# Side-chain swaps in a minibinder for CheX

The target is the chemotaxis protein CheX from Pseudogracilibacillus auburnensis.

Target sequence: MNQNSNSVTKLLNGTLSSIKTVVPINYQMEKPRILYEEFFLSFGVLVGITGDIKGKLVFTGDPTIFEAIGEKMYGMSLEGEMLLSFSGELGNMIAGGMSTKIAESGMDIDITTPTILQGETTLSGYKQALAIAANFENIGFMNTNLLLD

Starting binder: SPSAIARIIFLIVMPLLTQARRKIFKGEKEVIKLKRKMEENGDDDDDEKKIADAKRKILEGAEELLRLASSPEVREVFRELREEKRERERRR

Co-folded model of the target and the binder:
Amino acid sequence: MNQNSNSVTKLLNGTLSSIKTVVPINYQMEKPRILYEEFFLSFGVLVGITGDIKGKLVFTGDPTIFEAIGEKMYGMSLEGEMLLSFSGELGNMIAGGMSTKIAESGMDIDITTPTILQGETTLSGYKQALAIAANFENIGFMNTNLLLD
Amino acid sequence: SPSAIARIIFLIVMPLLTQARRKIFKGEKEVIKLKRKMEENGDDDDDEKKIADAKRKILEGAEELLRLASSPEVREVFRELREEKRERERRR
Repeated sequence: MNQNSNSVTKLLNGTLSSIKTVVPINYQMEKPRILYEEFFLSFGVLVGITGDIKGKLVFTGDPTIFEAIGEKMYGMSLEGEMLLSFSGELGNMIAGGMSTKIAESGMDIDITTPTILQGETTLSGYKQALAIAANFENIGFMNTNLLLD
Repeated sequence: SPSAIARIIFLIVMPLLTQARRKIFKGEKEVIKLKRKMEENGDDDDDEKKIADAKRKILEGAEELLRLASSPEVREVFRELREEKRERERRR
């Protein structure tokens, strides 16, 4: 393992810890996997990362996952633009929490405001990528994709 | 309609929550970073001033969140949207 692997592990663990704090419904985390090729999404939230590490944190999954999380948080149905707005805030909460978690280990990064991705989208051009799926039983999967420059 | 107005207000409020939380996260990160620096190099007046500024930013963000959560208009909008969901569920 080299220094990049240690920093990537800290980023990933900080993100997973933040998801545990932020997401109010139960899930099982699956093992991380390396992404060797471009990946496809139809709905997601992108948060840029700058500083000690550069890249993107991208949360993807069927919109119903984001709807279920938001319904638990707010007690209301979230559709259309309301779902998009909530999903952006969810990405902000997770990425923000991750940034403070990794600051405790001495890693200094900044995050961008979230960007919503809708429609058939292919992401490519990253040098290293990891994906980890959260399995929300009876609802579906939310993937956390760490795309590093 | 009142439901349409409530949705518009939700769309105004959510970015404000995002902004407030970002202010908090940035302040928290800065406090953590400065405390690590002080443990390594000892305290100085400049570091203590920077921590106070970061804590002020955290408090400002927290006050923004509280103001939004305490707003009668915002609370009524969220209550209306929750009731709309419950009414829909009663009908089907």

Every structure and outcome here is a model's prediction, plausible but untested by experiment.

1. What happens in a round that swaps the binder's lysine 29 to arginine? On helix 1, Lys29 forms salt bridges with the target's Asp108 and Asp110 and hydrogen-bonds to the Ile109 backbone. Predicted affinity rises, and this design becomes the template for the next swap. Arg29 gives up Asp108 but keeps the other two links, hydrogen-bonds to Ser99 and lies against Ala103. Its broad guanidinium group probably ties together more of this patch. Nearby, the binder's Glu28 gains a hydrogen bond to the target's Thr100.

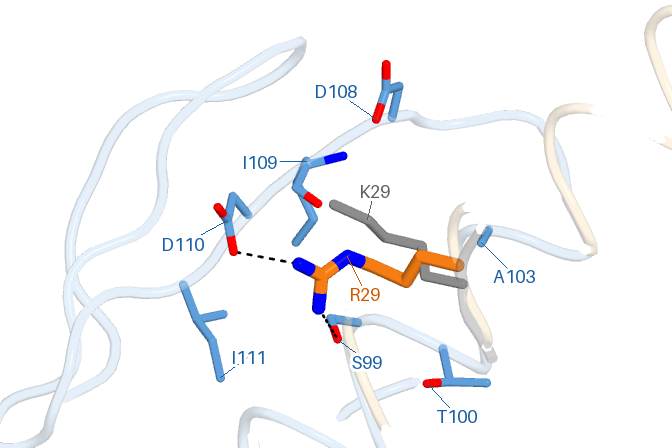
Lysine 29 to arginine near Ser99, Asp108, Ile109 and Asp110, with the old side chain gray, the new one orange and target residues blue. Each close-up shows one of several predicted models, with close polar atoms joined by dashes; the text goes by what most predictions agree on, which may be fewer bonds.

2. How does swapping phenylalanine 25 to methionine play out? This helix 1 ring rests on the target's Met93 and Gly96. The design ranks far lower, so the template stays. Met25 touches only Gly96, and the binder's Glu28 loses Thr100. Glycine leaves an exposed patch on the target helix, which a flat ring probably covers better than a flexible chain.

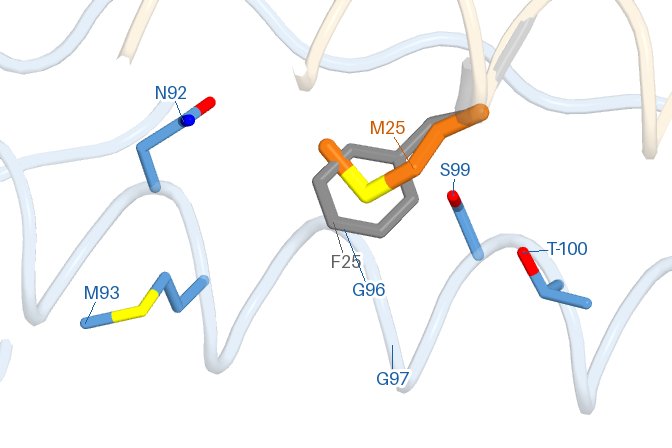
Phenylalanine 25 to methionine, beside the target's Met93 and Gly96.

3. What follows from swapping arginine 29 to aspartate? The template's Arg29 engages the target's Ser99, Ala103, Ile109 and Asp110. The result is a large predicted loss, and arginine is kept. The model cannot place this binder reliably, so its contacts are uncertain. A short acid would plausibly be repelled by the aspartates that lysine and arginine can pair with.

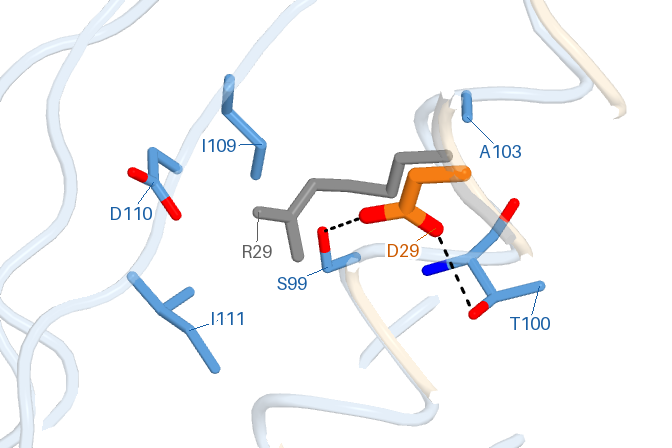
Arginine 29 to aspartate, near the target's Ser99, Ile109 and Asp110.

4. What about swapping glutamate 28 to valine? On helix 1, Glu28 touches the target's Thr100 and hydrogen-bonds to it. Computed binding goes down sharply, and the swap is dropped. Val28 still meets Thr100, but its side chain cannot hydrogen-bond. That missing bond may explain the fall, along with valine's weaker preference for helices.

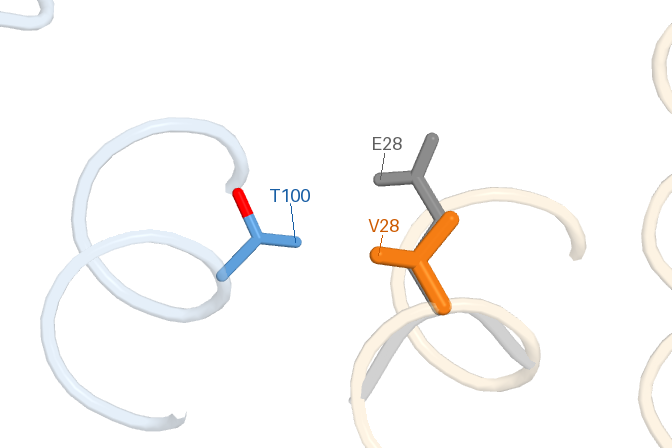
Glutamate 28 to valine, next to the target's Thr100.

5. On helix 3, what does swapping phenylalanine 78 to isoleucine do? The ring sits against the target's Tyr74 and Met76. This design ranks lower, and Phe78 remains. Ile78 only grazes those two residues. It is still hydrophobic, but seems too short to fill the space that the ring occupies.

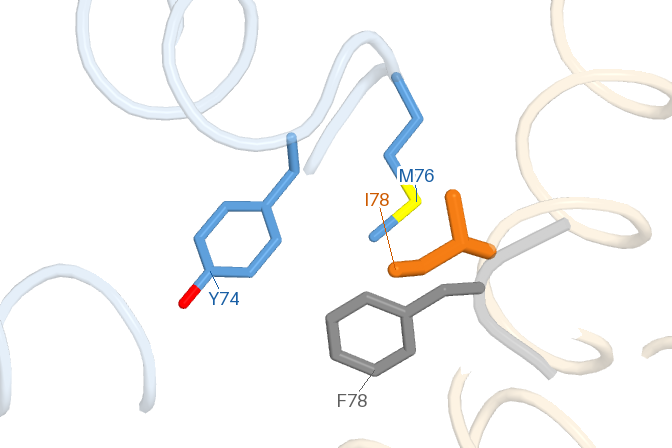
Phenylalanine 78 to isoleucine, with the target's Tyr74 and Met76.

6. How does the binder respond to swapping leucine 81 to tryptophan? Leu81, on helix 3, nestles against the target's Met76 and Met82. Predicted affinity falls steeply, leaving the template unchanged. Trp81 keeps Met76 and hydrogen-bonds to the Gly75 backbone, but loses Met82. Helix 1 contacts rearrange too, with the binder's Met14 leaving the target's Ser85 and Phe86. The bulky ring probably shifts the whole fit at a cost that the new bond cannot repay.

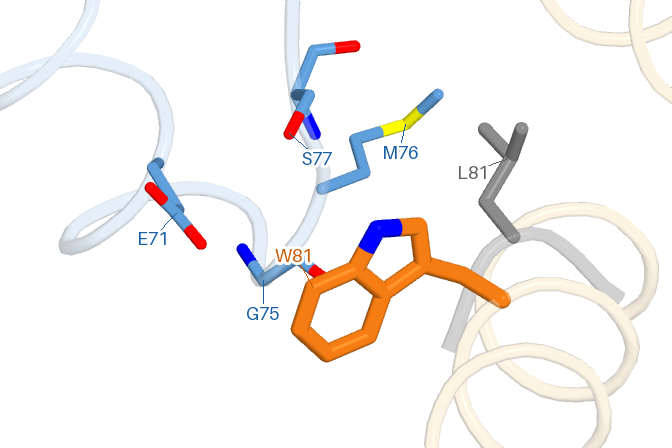
Leucine 81 to tryptophan near the target's Gly75 and Met76, with the old binder overlaid on the new pose.

7. What comes of swapping lysine 85 to aspartate? In the template, this helix 3 lysine lies against the target's Glu71 and Met76. Computed binding is about level, and the lysine stays. Asp85 leaves Glu71, keeps Met76 and hydrogen-bonds to the Ser77 backbone, while the binder's Arg88 loses its salt bridge to the target's Glu79. Gains and losses may cancel, or charge may matter little here.

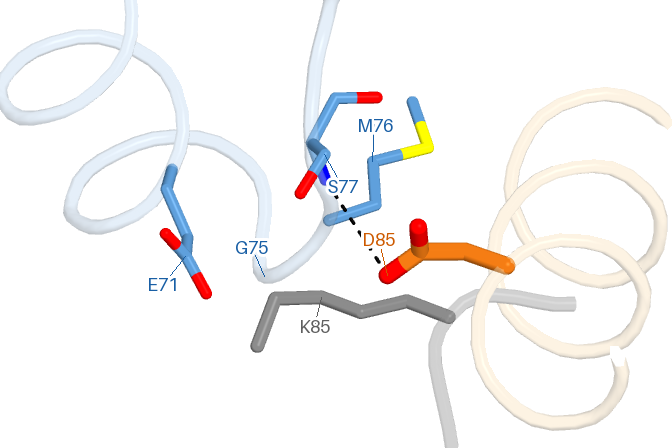
Lysine 85 to aspartate, near the target's Glu71, Met76 and Ser77.

8. What is the effect of swapping arginine 7 to valine? Early in helix 1, Arg7 touches the target's Met82. The design ranks about the same and is not adopted. Val7 also touches Met82, which suggests that this contact needs only a little nonpolar surface and no positive charge.

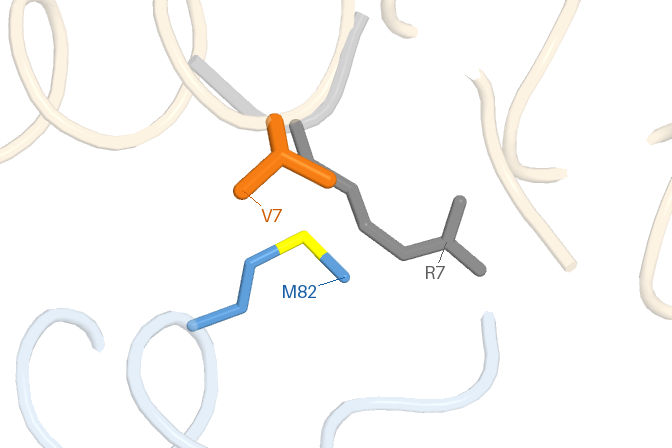
Arginine 7 to valine, beside the target's Met82.

9. How does a round swapping methionine 14 to glutamine turn out? From helix 1, Met14 reaches the target's Tyr74, Ser85, Phe86 and Glu89. A large predicted loss follows, so Met14 is retained. Gln14 hydrogen-bonds to Tyr74 and touches Ser85, but loses Phe86 and Glu89. The two side chains are similar in length, so the likely problem is a polar amide in a partly aromatic pocket.

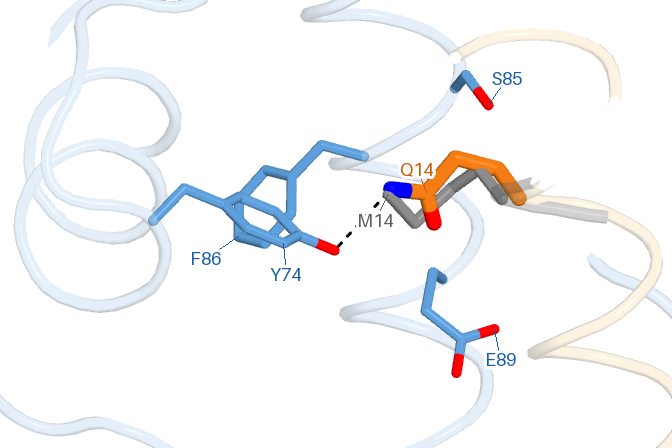
Methionine 14 to glutamine, among the target's Tyr74, Ser85, Phe86 and Glu89.

10. What happens on swapping arginine 36 to glutamate? Late in helix 1, Arg36 hydrogen-bonds to the backbone of the target's Glu104 and touches Gly106. The design ranks far lower and is set aside. Glu36 merely brushes Ala103 and Gly106. It cannot donate a hydrogen bond to a backbone carbonyl, and its negative charge is probably unwelcome at the end of a target helix with acidic residues nearby.

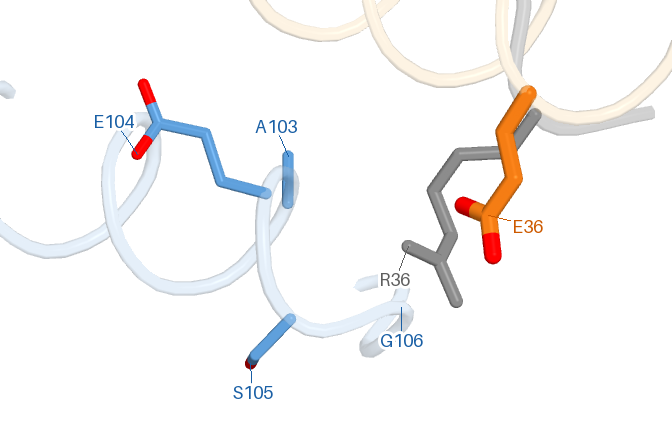
Arginine 36 to glutamate, by the target's Ala103, Glu104 and Gly106.

11. Where does swapping arginine 21 to tryptophan lead? Midway along helix 1, Arg21 forms a salt bridge with the target's Glu89 and leans on Met93. Computed binding goes down, and the template stands. Trp21 keeps only Met93, and the binder's Met14 also loses touch with Glu89. Leaving that acid without this polar partner is the likely cost.

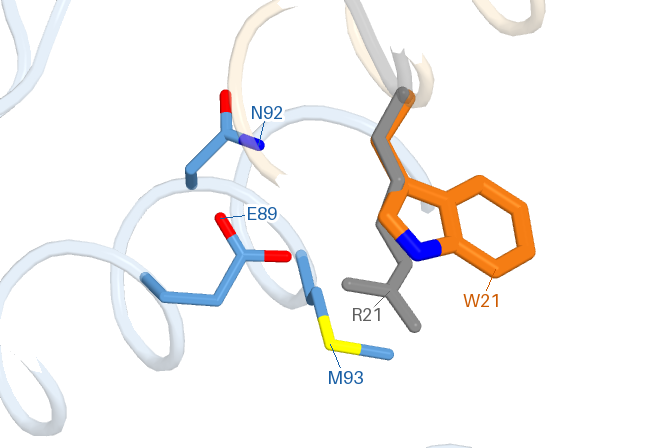
Arginine 21 to tryptophan, near the target's Glu89 and Met93.

12. What about swapping phenylalanine 78 to tyrosine? The template's ring contacts the target's Tyr74 and Met76. Predicted affinity falls a long way, so Phe78 stays. Tyr78 touches Tyr74 but loses Met76, and the binder's Leu81 loses the target's Met82. The added hydroxyl may be hard to accommodate. Together with the isoleucine result, this suggests a site particular about both shape and polarity.

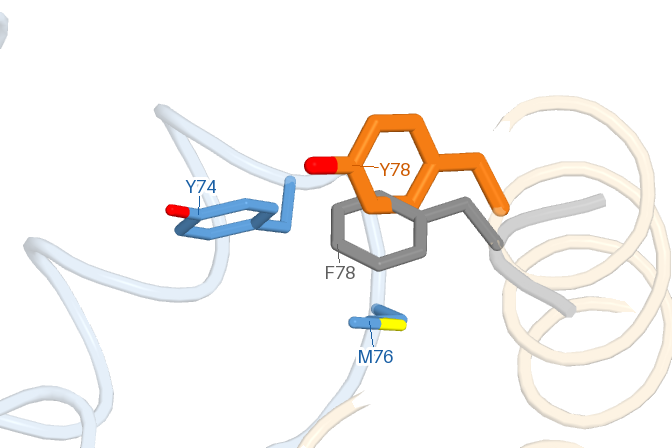
Phenylalanine 78 to tyrosine, with the target's Tyr74 and Met76.

13. What does swapping leucine 11 to valine bring? On helix 1, Leu11 meets the target's Glu81 and Met82. It brings a predicted gain, and this design becomes the template. Val11 keeps both contacts and adds Ser85, to which its backbone hydrogen-bonds. The binder's Phe10 now reaches the target's Phe86, and its Leu17 reaches Glu89. The smaller side chain probably lets the helix settle closer.

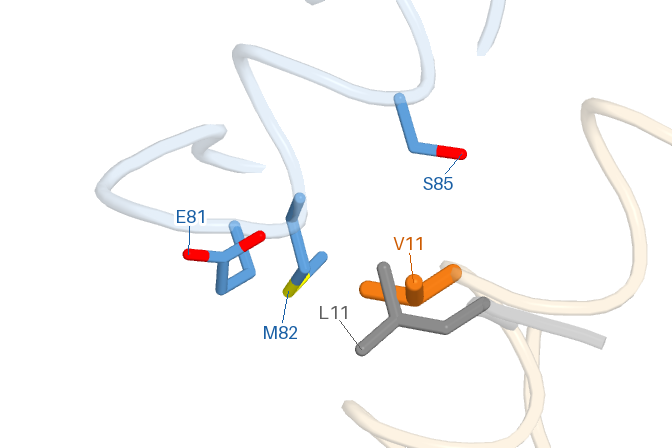
Leucine 11 to valine, facing the target's Glu81, Met82 and Ser85.

14. How does swapping lysine 85 to serine compare? In the current template, Lys85 touches the target's Met76 and forms a salt bridge with Glu71. The ranking hardly moves, and Lys85 is kept. The new serine loses Glu71, keeps Met76 and, like aspartate, hydrogen-bonds to the Ser77 backbone. The salt bridge appears to be replaceable.

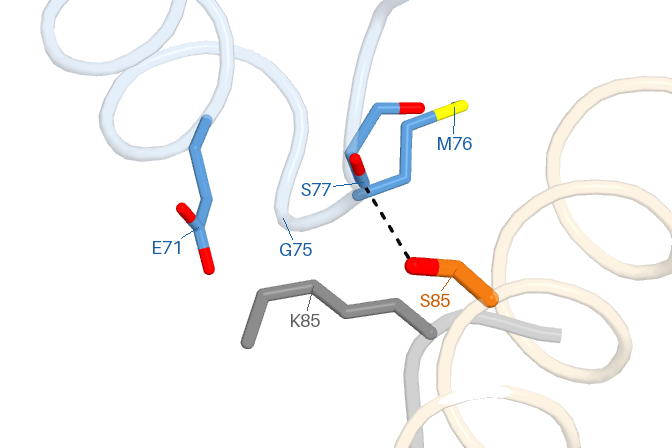
Lysine 85 to serine, near the target's Glu71, Met76 and Ser77.

15. What results from swapping arginine 21 to histidine? Arg21 still pairs with the target's Glu89 and touches Met93. Predicted affinity holds roughly steady, and the template is unchanged. His21 hydrogen-bonds to Glu89 and keeps Met93. Since tryptophan loses Glu89 and ranks lower, a polar link to that acid seems to matter more than a full positive charge.

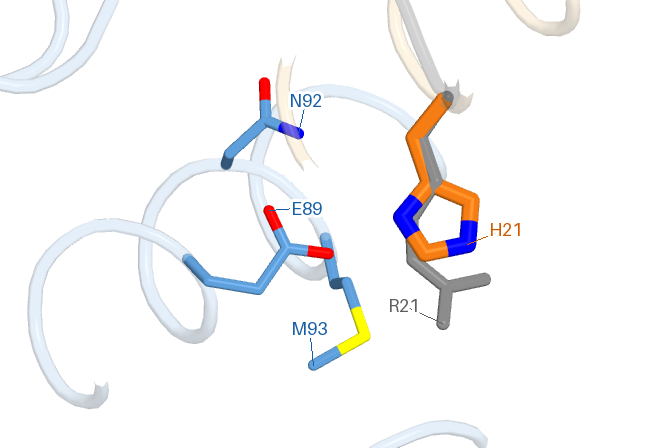
Arginine 21 to histidine, near the target's Glu89 and Met93.

16. What does a round swapping phenylalanine 10 to isoleucine show? This helix 1 ring lies among the target's Met76, Leu78, Met82 and Phe86. Computed binding goes down heavily, and the swap is discarded. Ile10 reaches only Met82, and the binder's Val11 and Leu17 lose their contacts with the target's Ser85 and Glu89, respectively. Isoleucine probably leaves much of this hydrophobic pocket empty.

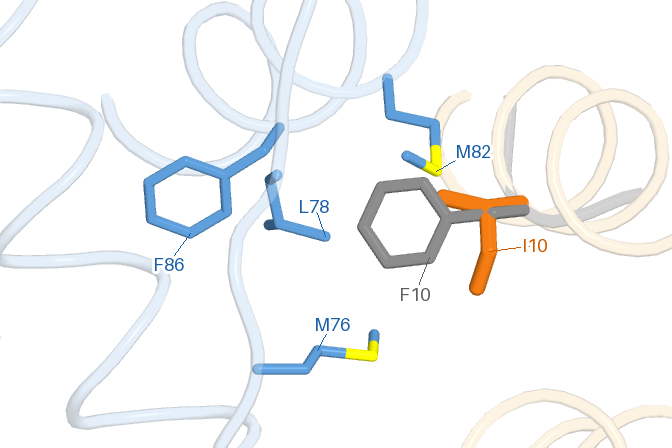
Phenylalanine 10 to isoleucine, among the target's Met76, Leu78, Met82 and Phe86.

The best design carries two swaps, lysine 29 to arginine and leucine 11 to valine. It ranks higher than the starting binder, and its interface is modelled with confidence.

Final binder: SPSAIARIIFVIVMPLLTQARRKIFKGEREVIKLKRKMEENGDDDDDEKKIADAKRKILEGAEELLRLASSPEVREVFRELREEKRERERRR

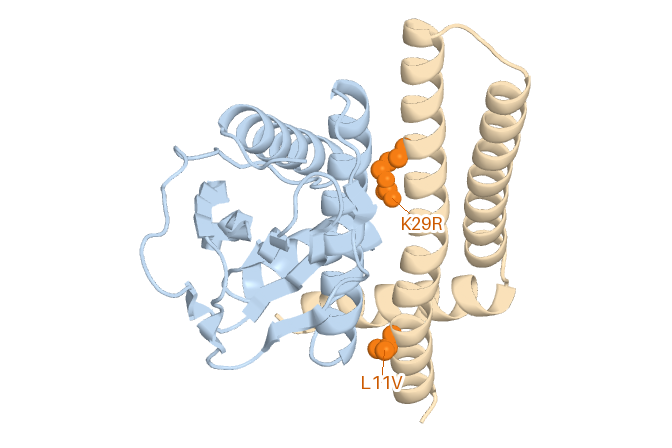
The final complex, with the target pale blue, the binder pale orange and the side chains that differ from the start shown as orange spheres.

The predictions favor a binder that fits closely against the target's hydrophobic patch of Tyr74, Met76, Leu78, Met82 and Phe86. On the binder, that means phenylalanine at 10 and 78, methionine at 14, leucine at 81 and the smaller valine at 11. Another phenylalanine, at 25, covers the target's Met93 and Gly96.

Further along helix 1, the predictions favor polar partners: arginine or histidine at 21 for the target's Glu89, glutamate at 28 for Thr100, arginine at 29 for Ser99, Ile109 and Asp110, and arginine at 36 for the Glu104 backbone. Binder positions 7 and 85 tolerate the alternatives tried.

The models argue against acids at binder positions 29 and 36, valine at 28, tryptophan at 21 or 81, added polarity at 14 or 78, and trading the rings at 10, 25 or 78 for nonaromatic side chains.